A minibinder for a DUF1844 domain-containing protein

The binder covers a mostly helical surface on its target, a DUF1844 domain-containing protein from a Planctomycetota bacterium. This surface runs from a short helix bearing a phenylalanine, across a loop, to a largely hydrophobic stretch edged with charged residues. All structures and outcomes here come from computation, and none was measured in the laboratory.

Target sequence: MPEDAQAKAAPEKEPPAGEEEKEMSFEEAVETPEAKFTILVSSLATQVLVSLGQIENPLSKKKEVDLKSARFSIDLLQMLSDKTRGNLTDIEKRYLDGVLYRLRMGYVEASK

Starting binder, 85 residues forming two helices: DEEKMEKLEEIMIEMGISFLNYLEAYQLAKQQIKRLERRNKNGGSPKAKRAERRVIKAFKAARKQFEKNFDDFEKEFEEIMEEDD

This is the structural model for those sequences.
């Protein structure tokens, strides 16, 4: 149906100078963060922290402990460490190693 | 050394929360845009387009906050590692 009564009778108050409007779909308008190795490591580490009950589960909004899920995600991080051996910058390697060490300590504490 | 590990734990928890907040903001924006598009077949009214722009703007702000938090986390990580010197 054509727009019957709406001759655009509600004009915008004024387009601010210097503001440009582009017609884009959500996917075209959305920019994602730059992919970084440390972001990948942090995403897996976050899964461990949620599984250790140190961060609320985003679906249940509760701190829940799931040791099998925590171990699985720690194992994924270890596999990542193995597969990237010799190919990380010094900062990336220290970050991954430190994260793994801290997460394993948290796993042991949660399993007592 | 214990103080260093405590700082690292705090940073990791804060970054984890920030990462989850970003993911939630992305899903909420996606759902809101999808709802707006369903109601305005063959193009939206000016009100619908303004609402869509506000949703996208809010998501871009959330993305920028996540990027800032992550950059701050990387700086804190490096500073903590240098404290051992």
């Amino acid at each position: 149906m054509p727009e019957d009564a709406q001759a655009k009778a509600a004009p915008e108050k004024e387009p601010p100078a210097g503001e440009e409007e582009k017609e884009m779909s959500f996917e075209e308008a959305v920019e994602t963060p730059e992919a970084k190795f440390t972001i990948l490591v942090s995403s897996l580490a976050t899964q461990v922290l949620v599984s250790l009950g140190q961060i609320e589960n985003p679906l249940s909004k509760k701190k829940e402990v799931d040791l099998k899920s925590a171990r699985f995600s720690i194992d994924l991080l270890q596999m990542l460490s193995d597969k990237t051996r010799g190919n990380l910058t010094d900062i990336e390697k220290r970050y991954l190693d430190g994260v793994l060490y801290r997460l394993r300590m948290g796993y042991v504490e949660a399993s007592k | 050394d214990e103080e260093k590990m405590e700082k690292l734990e705090e940073i990791m928890i804060e970054m984890g929360i920030s990462f989850l907040n970003y993911l939630e903001a992305y899903q909420l924006a996606k759902q809101q845009i999808k709802r707006l598009e369903r109601r305005n077949k063959n193009g939206g009214s000016p009100k619908a387009k303004r609402a869509e722009r506000r949703v996208i703007k809010a998501f871009k702000a959330a993305r920028k906050q996540f990027e800032k938090n992550f950059d701050d986390f990387e700086k804190e990580f490096e500073e903590i590692m240098e404290e051992d010197d």

Each step mutates the reference, the best binder so far, which is initially the starting design.

Step 1 makes F19S in the first helix, where the phenylalanine rests against target S43 and T46. Predicted affinity falls sharply, and the binder can no longer be placed reliably. Although both target residues are polar, they seem to need the broad cover of a ring more than a small hydroxyl partner.

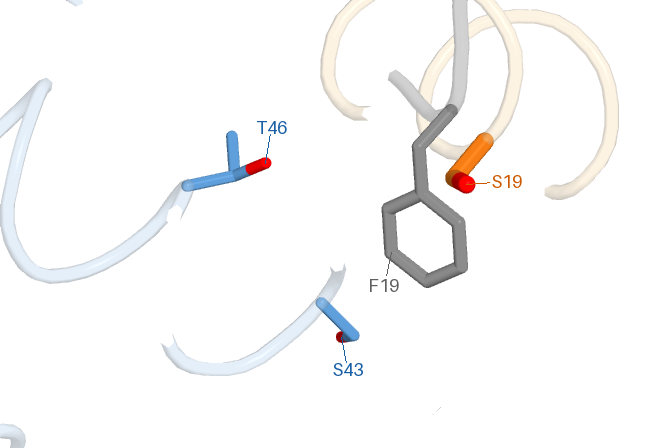
F19S beside target S43 and T46, with the old side chain gray, the new one orange and the target's residues blue. Throughout, dashed lines are the polar contacts of just the one model drawn; the text follows the consensus of the predictions, so the two can differ.

Step 2 is E67N+F77D+E78Q, in the second helix. E67 touches target P33, F77 lies against target R94 and Y95, and E78 forms a salt bridge with that arginine. The predicted loss is large, with no dependable binding arrangement. Putting a charge in place of a packed ring is a plausible cause, but the mutations cannot be judged separately.

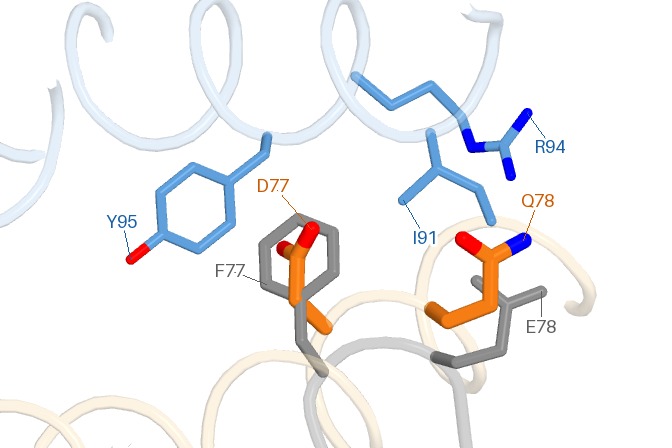
F77D+E78Q laid onto the reference pose, with target I91, R94 and Y95.

Step 3, G16S, adds a side chain where the first helix only grazes target T46 and I55. The mutation is predicted to be harmless, and the reference stays. S16 hydrogen-bonds to target T46, while binder I17 and F19 lose contacts and others form nearby, so the changes may cancel.

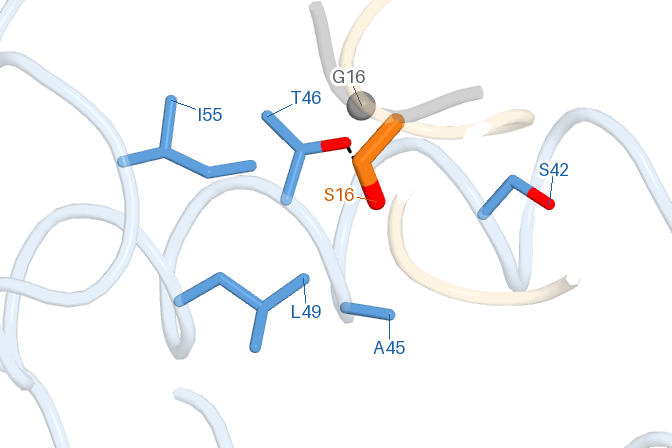
G16S among target S42, A45, T46, L49 and I55.

Step 4 tries A29I, enlarging a first-helix alanine that sits against target F26. The result is a far poorer predicted binder, with no trustworthy pose. There is probably too little room for a branched side chain.

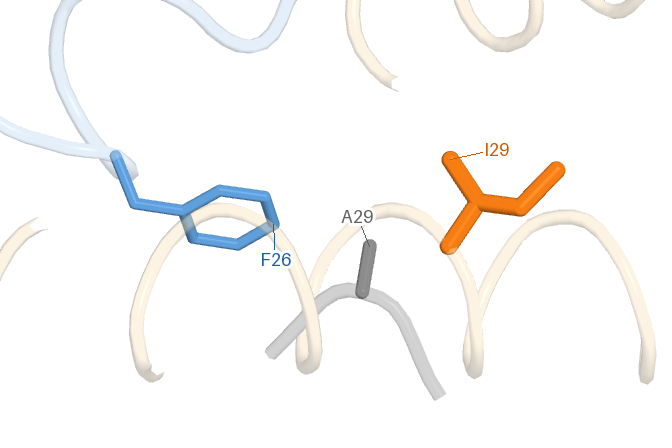
A29I laid onto the reference pose, next to target F26.

Step 5 makes I56M in the second helix, where the isoleucine contacts target A29. Predicted affinity rises greatly, and this design becomes the reference. M56 keeps that contact and also reaches target F26 and V30. Methionine is longer and more flexible than isoleucine, which likely lets it fill out this hydrophobic patch.

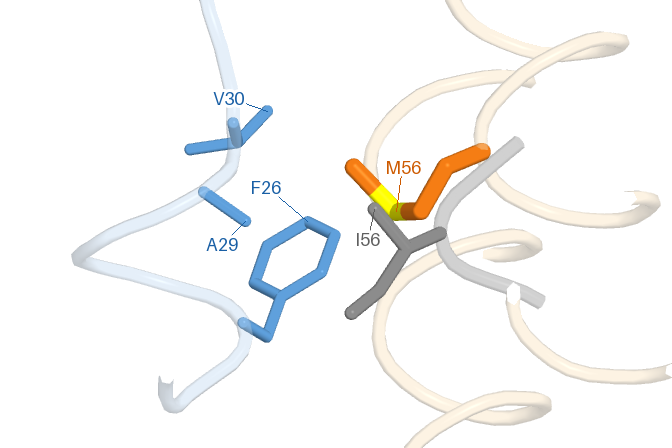
I56M with target F26, A29 and V30.

Step 6, F70Y, adds a hydroxyl to a second-helix ring nestled against target T38, I39 and S42. The predicted effect is strongly negative, and the binder's position becomes uncertain. The site may offer the hydroxyl neither space nor a suitably placed hydrogen-bond partner.

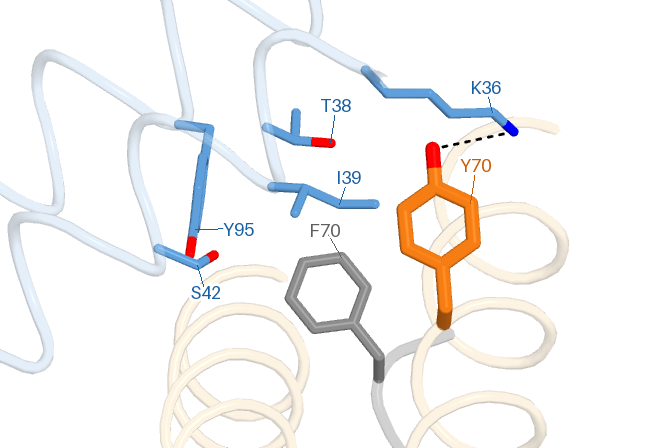
F70Y among target K36, T38, I39, S42 and Y95.

Step 7 is M15S, shortening a first-helix residue that leans on target Y95. Predicted affinity is essentially unchanged, and the mutation is not kept. The serine makes no lasting contact, which suggests that this methionine's packing is dispensable.

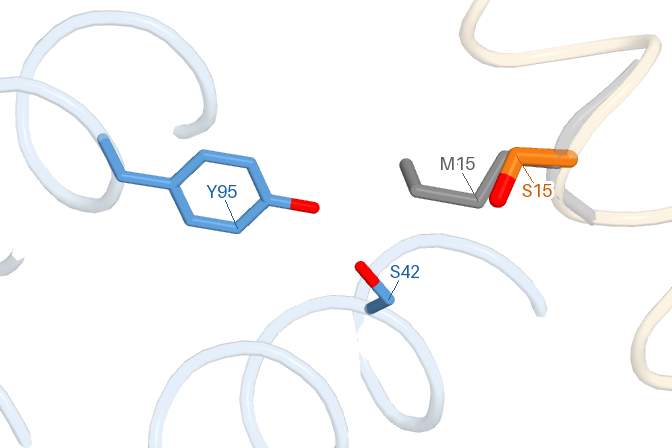
M15S near target S42 and Y95.

Step 8 combines M12F+K49M+E67P. M12, on the first helix, fits against target V99, R102 and L103; on the second, K49 pairs with target E21 and E67 touches target P33. The set is predicted to be very harmful, leaving no reliable pose. Phenylalanine could crowd the methionine's site and proline could disrupt the helix, but neither is tested alone.

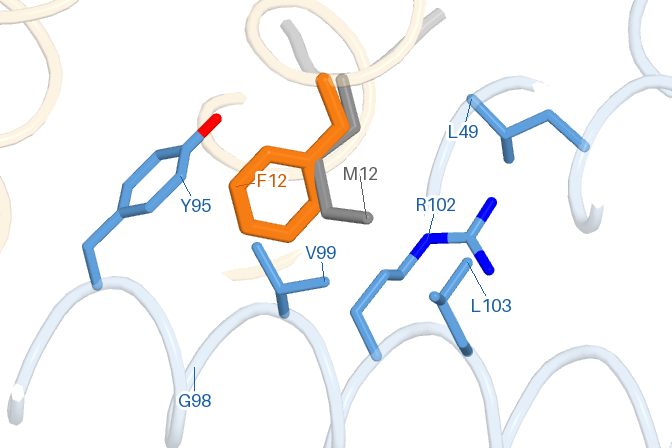
M12F with target L49, Y95, G98, V99, R102 and L103.

Step 9 tries A29V, at an alanine that in the current reference just brushes target F26. Predicted affinity falls. Valine makes no closer contact with the ring, and the salt bridge from binder K49 to target E21 disappears. That bridge also vanishes harmlessly in step 7, so the contacts explain little. Both valine and isoleucine branch near the backbone, which may suit this helical position poorly.

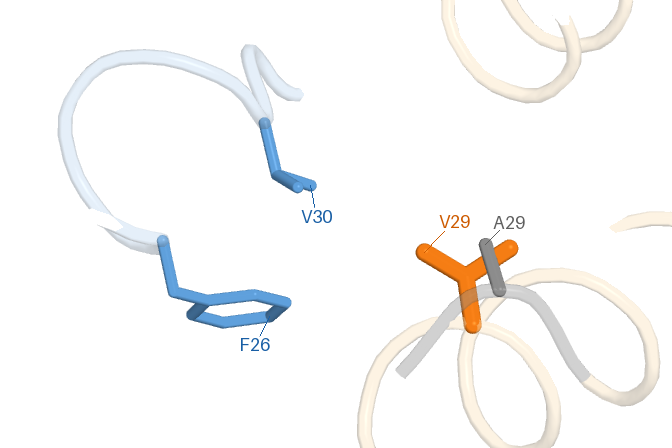
A29V beside target F26 and V30.

Step 10 is E37A+E74Q+F77L. E37, on the first helix, skims target M24, S25 and F26. On the second, E74 forms a salt bridge with target K36 and a hydrogen bond with target T38, while F77 now covers target Y95, G98 and V99. A large predicted loss follows. A37 has no stable contact, Q74 loses both polar interactions, and L77 touches target I91 and Y95 but leaves G98 and V99. Lost charge pairing and reduced ring coverage may both contribute.

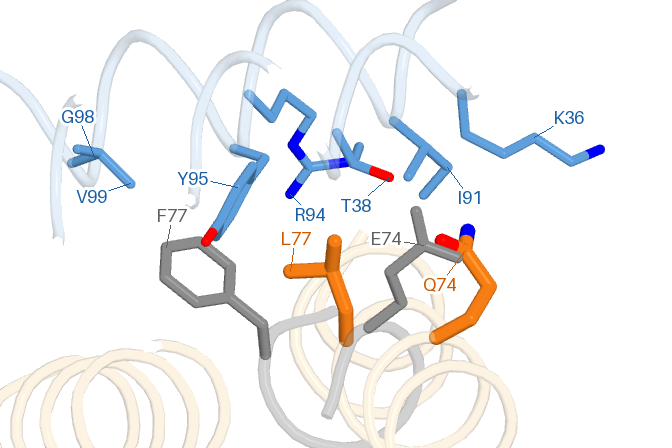
E74Q+F77L with target K36, T38, I91, Y95, G98 and V99.

Step 11 makes M56A+R63N+F77D, all in the second helix. M56 and F77 occupy their hydrophobic patches, and R63 lies along target E31, T32 and P33, bonding to both the backbone and the charge of E31. This is a much poorer predicted binder, and no convincing complex emerges. Any of the three could be responsible, though F77D also appears in the loss at step 2.

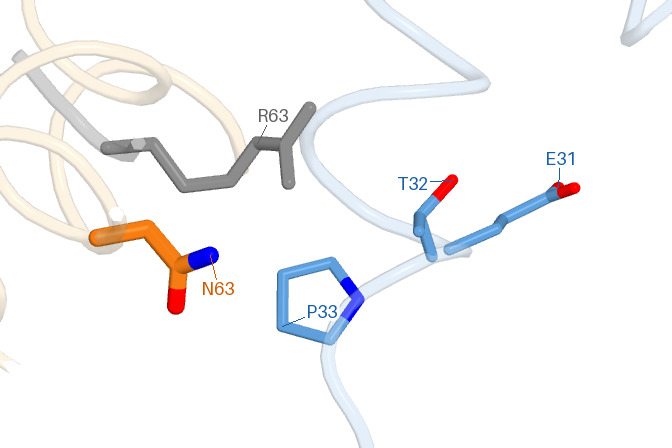
R63N alongside target E31, T32 and P33.

Step 12, F70G, removes the ring that meets target T38, I39 and S42. Predicted affinity drops steeply. The binder shifts, and G70 makes only a backbone hydrogen bond to target K36. Together with step 6, this suggests a site closely matched to phenylalanine; glycine may also weaken the helix.

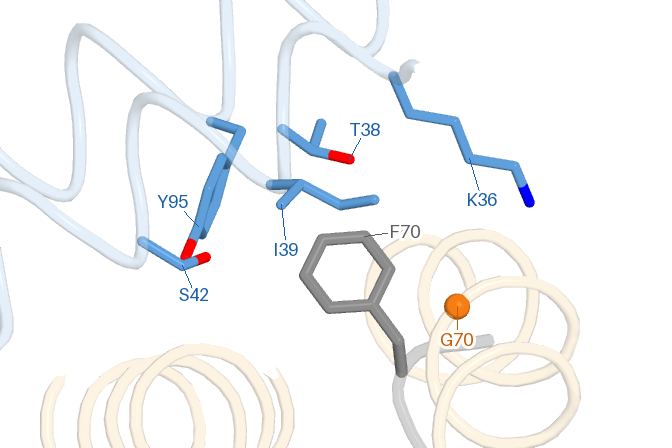
F70G with target K36, T38, I39, S42 and Y95.

Step 13 is M5L+I13S+R63T. In the first helix, M5 contacts target Y101 and R102, with a backbone hydrogen bond to the latter, and I13 touches target Q54. R63 holds the target loop at E31. The predicted effect is negative and large. L5 retains only target Y101, S13 makes scant contact, and T63 keeps the backbone hydrogen bond to target E31 but loses the salt bridge. That bridge may matter, although this step does not isolate it.

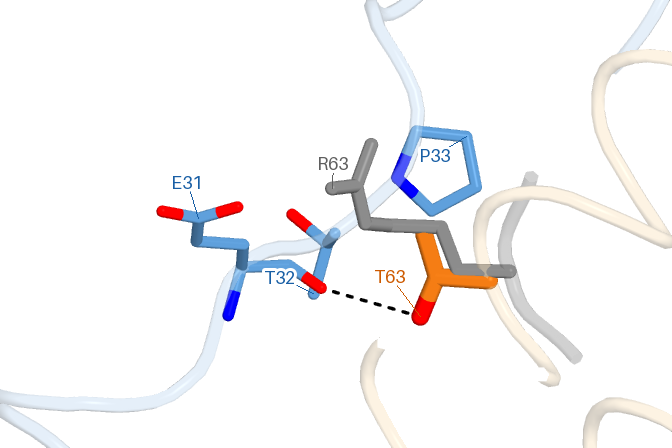
R63T against target E31, T32 and P33.

Step 14 tries G44Y+M81E+D85W. G44, in the connecting loop, is only just in reach of target E23; M81, on the second helix, touches target G98; and the terminal D85 has no consistent partner. The combination is predicted to be severely harmful, and the binding arrangement is unresolved. A new charge beside the hydrophobic patch is one possible reason, and the added bulky rings are another.

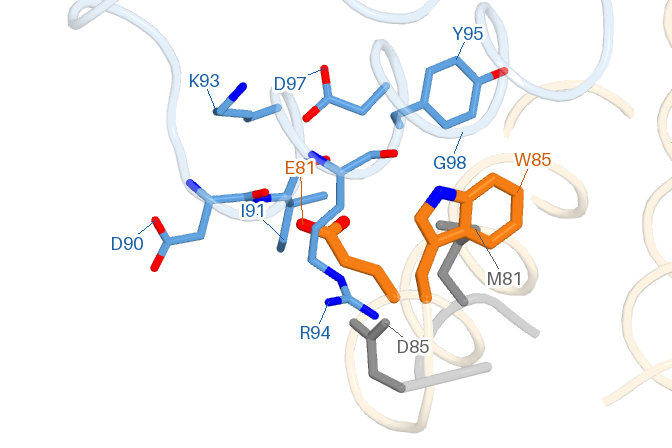
M81E+D85W laid onto the reference pose, with target residues including R94, D97 and G98.

Step 15, I13D, puts an acid where isoleucine touches target Q54. The predicted effect is about neutral, so the reference stands. D13 rests on target I55, and binder L20 reaches target P58, while binder M5 and E9 lose their bonds to target R102. Position 13 probably lies near enough to solvent to tolerate a charge.

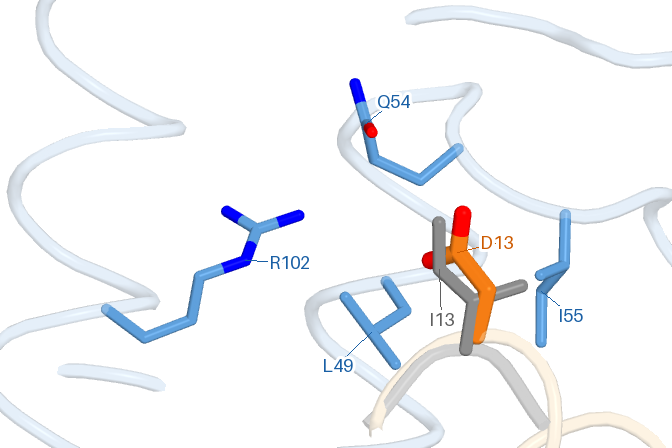
I13D near target L49, Q54, I55 and R102.

Step 16 combines M5T+G16S+F77W. M5 contacts target Y101 and R102, G16 hardly meets target T46 and I55, and F77 covers target Y95, G98 and V99. There is a predicted gain, and all three mutations pass into the reference. T5 is nearly out of contact, S16 again hydrogen-bonds to target T46, and W77 keeps the phenylalanine's partners. Since G16S alone is neutral in an earlier background, fuller coverage by the larger ring is an appealing explanation, but the credit belongs to the set.

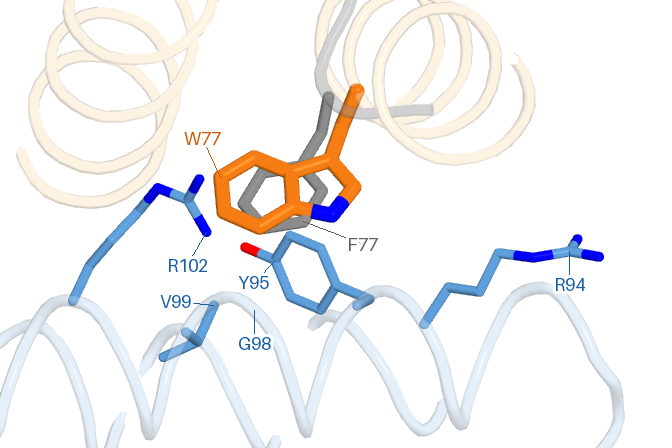
F77W with target R94, Y95, G98, V99 and R102.

The best design overall carries M5T+G16S+I56M+F77W and is a far better predicted binder than the start: DEEKTEKLEEIMIEMSISFLNYLEAYQLAKQQIKRLERRNKNGGSPKAKRAERRVMKAFKAARKQFEKNFDDFEKEWEEIMEEDD

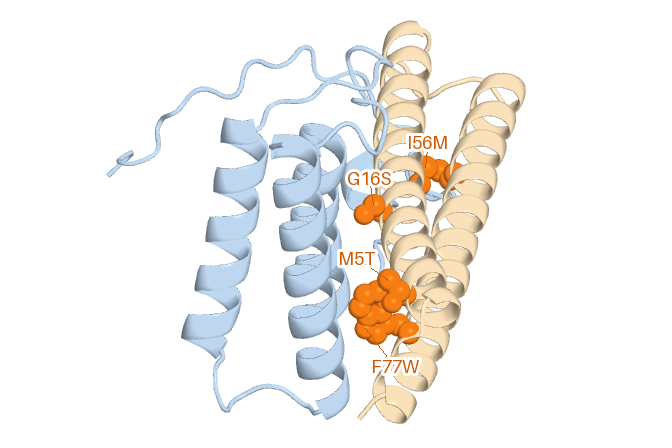
The whole final complex, with the target pale blue, the binder pale orange and side chains that differ from the start as orange spheres.

For this target, the predictions favor well-fitted hydrophobic side chains: methionine at binder position 56 for target F26, A29 and V30, phenylalanine at 19 and 70 for the target helix around I39, and a large aromatic at 77 over target Y95, G98 and V99. They also favor keeping binder R63 and E74 opposite target E31 and K36, although that evidence comes from combined mutations. Binder positions 13 and 15 tolerate polar replacements, and 16 accepts serine. The predictions argue against branched side chains in place of binder A29, against serine at 19, against tyrosine or glycine at 70 and, less directly, against an acid at 77 or proline within the second helix.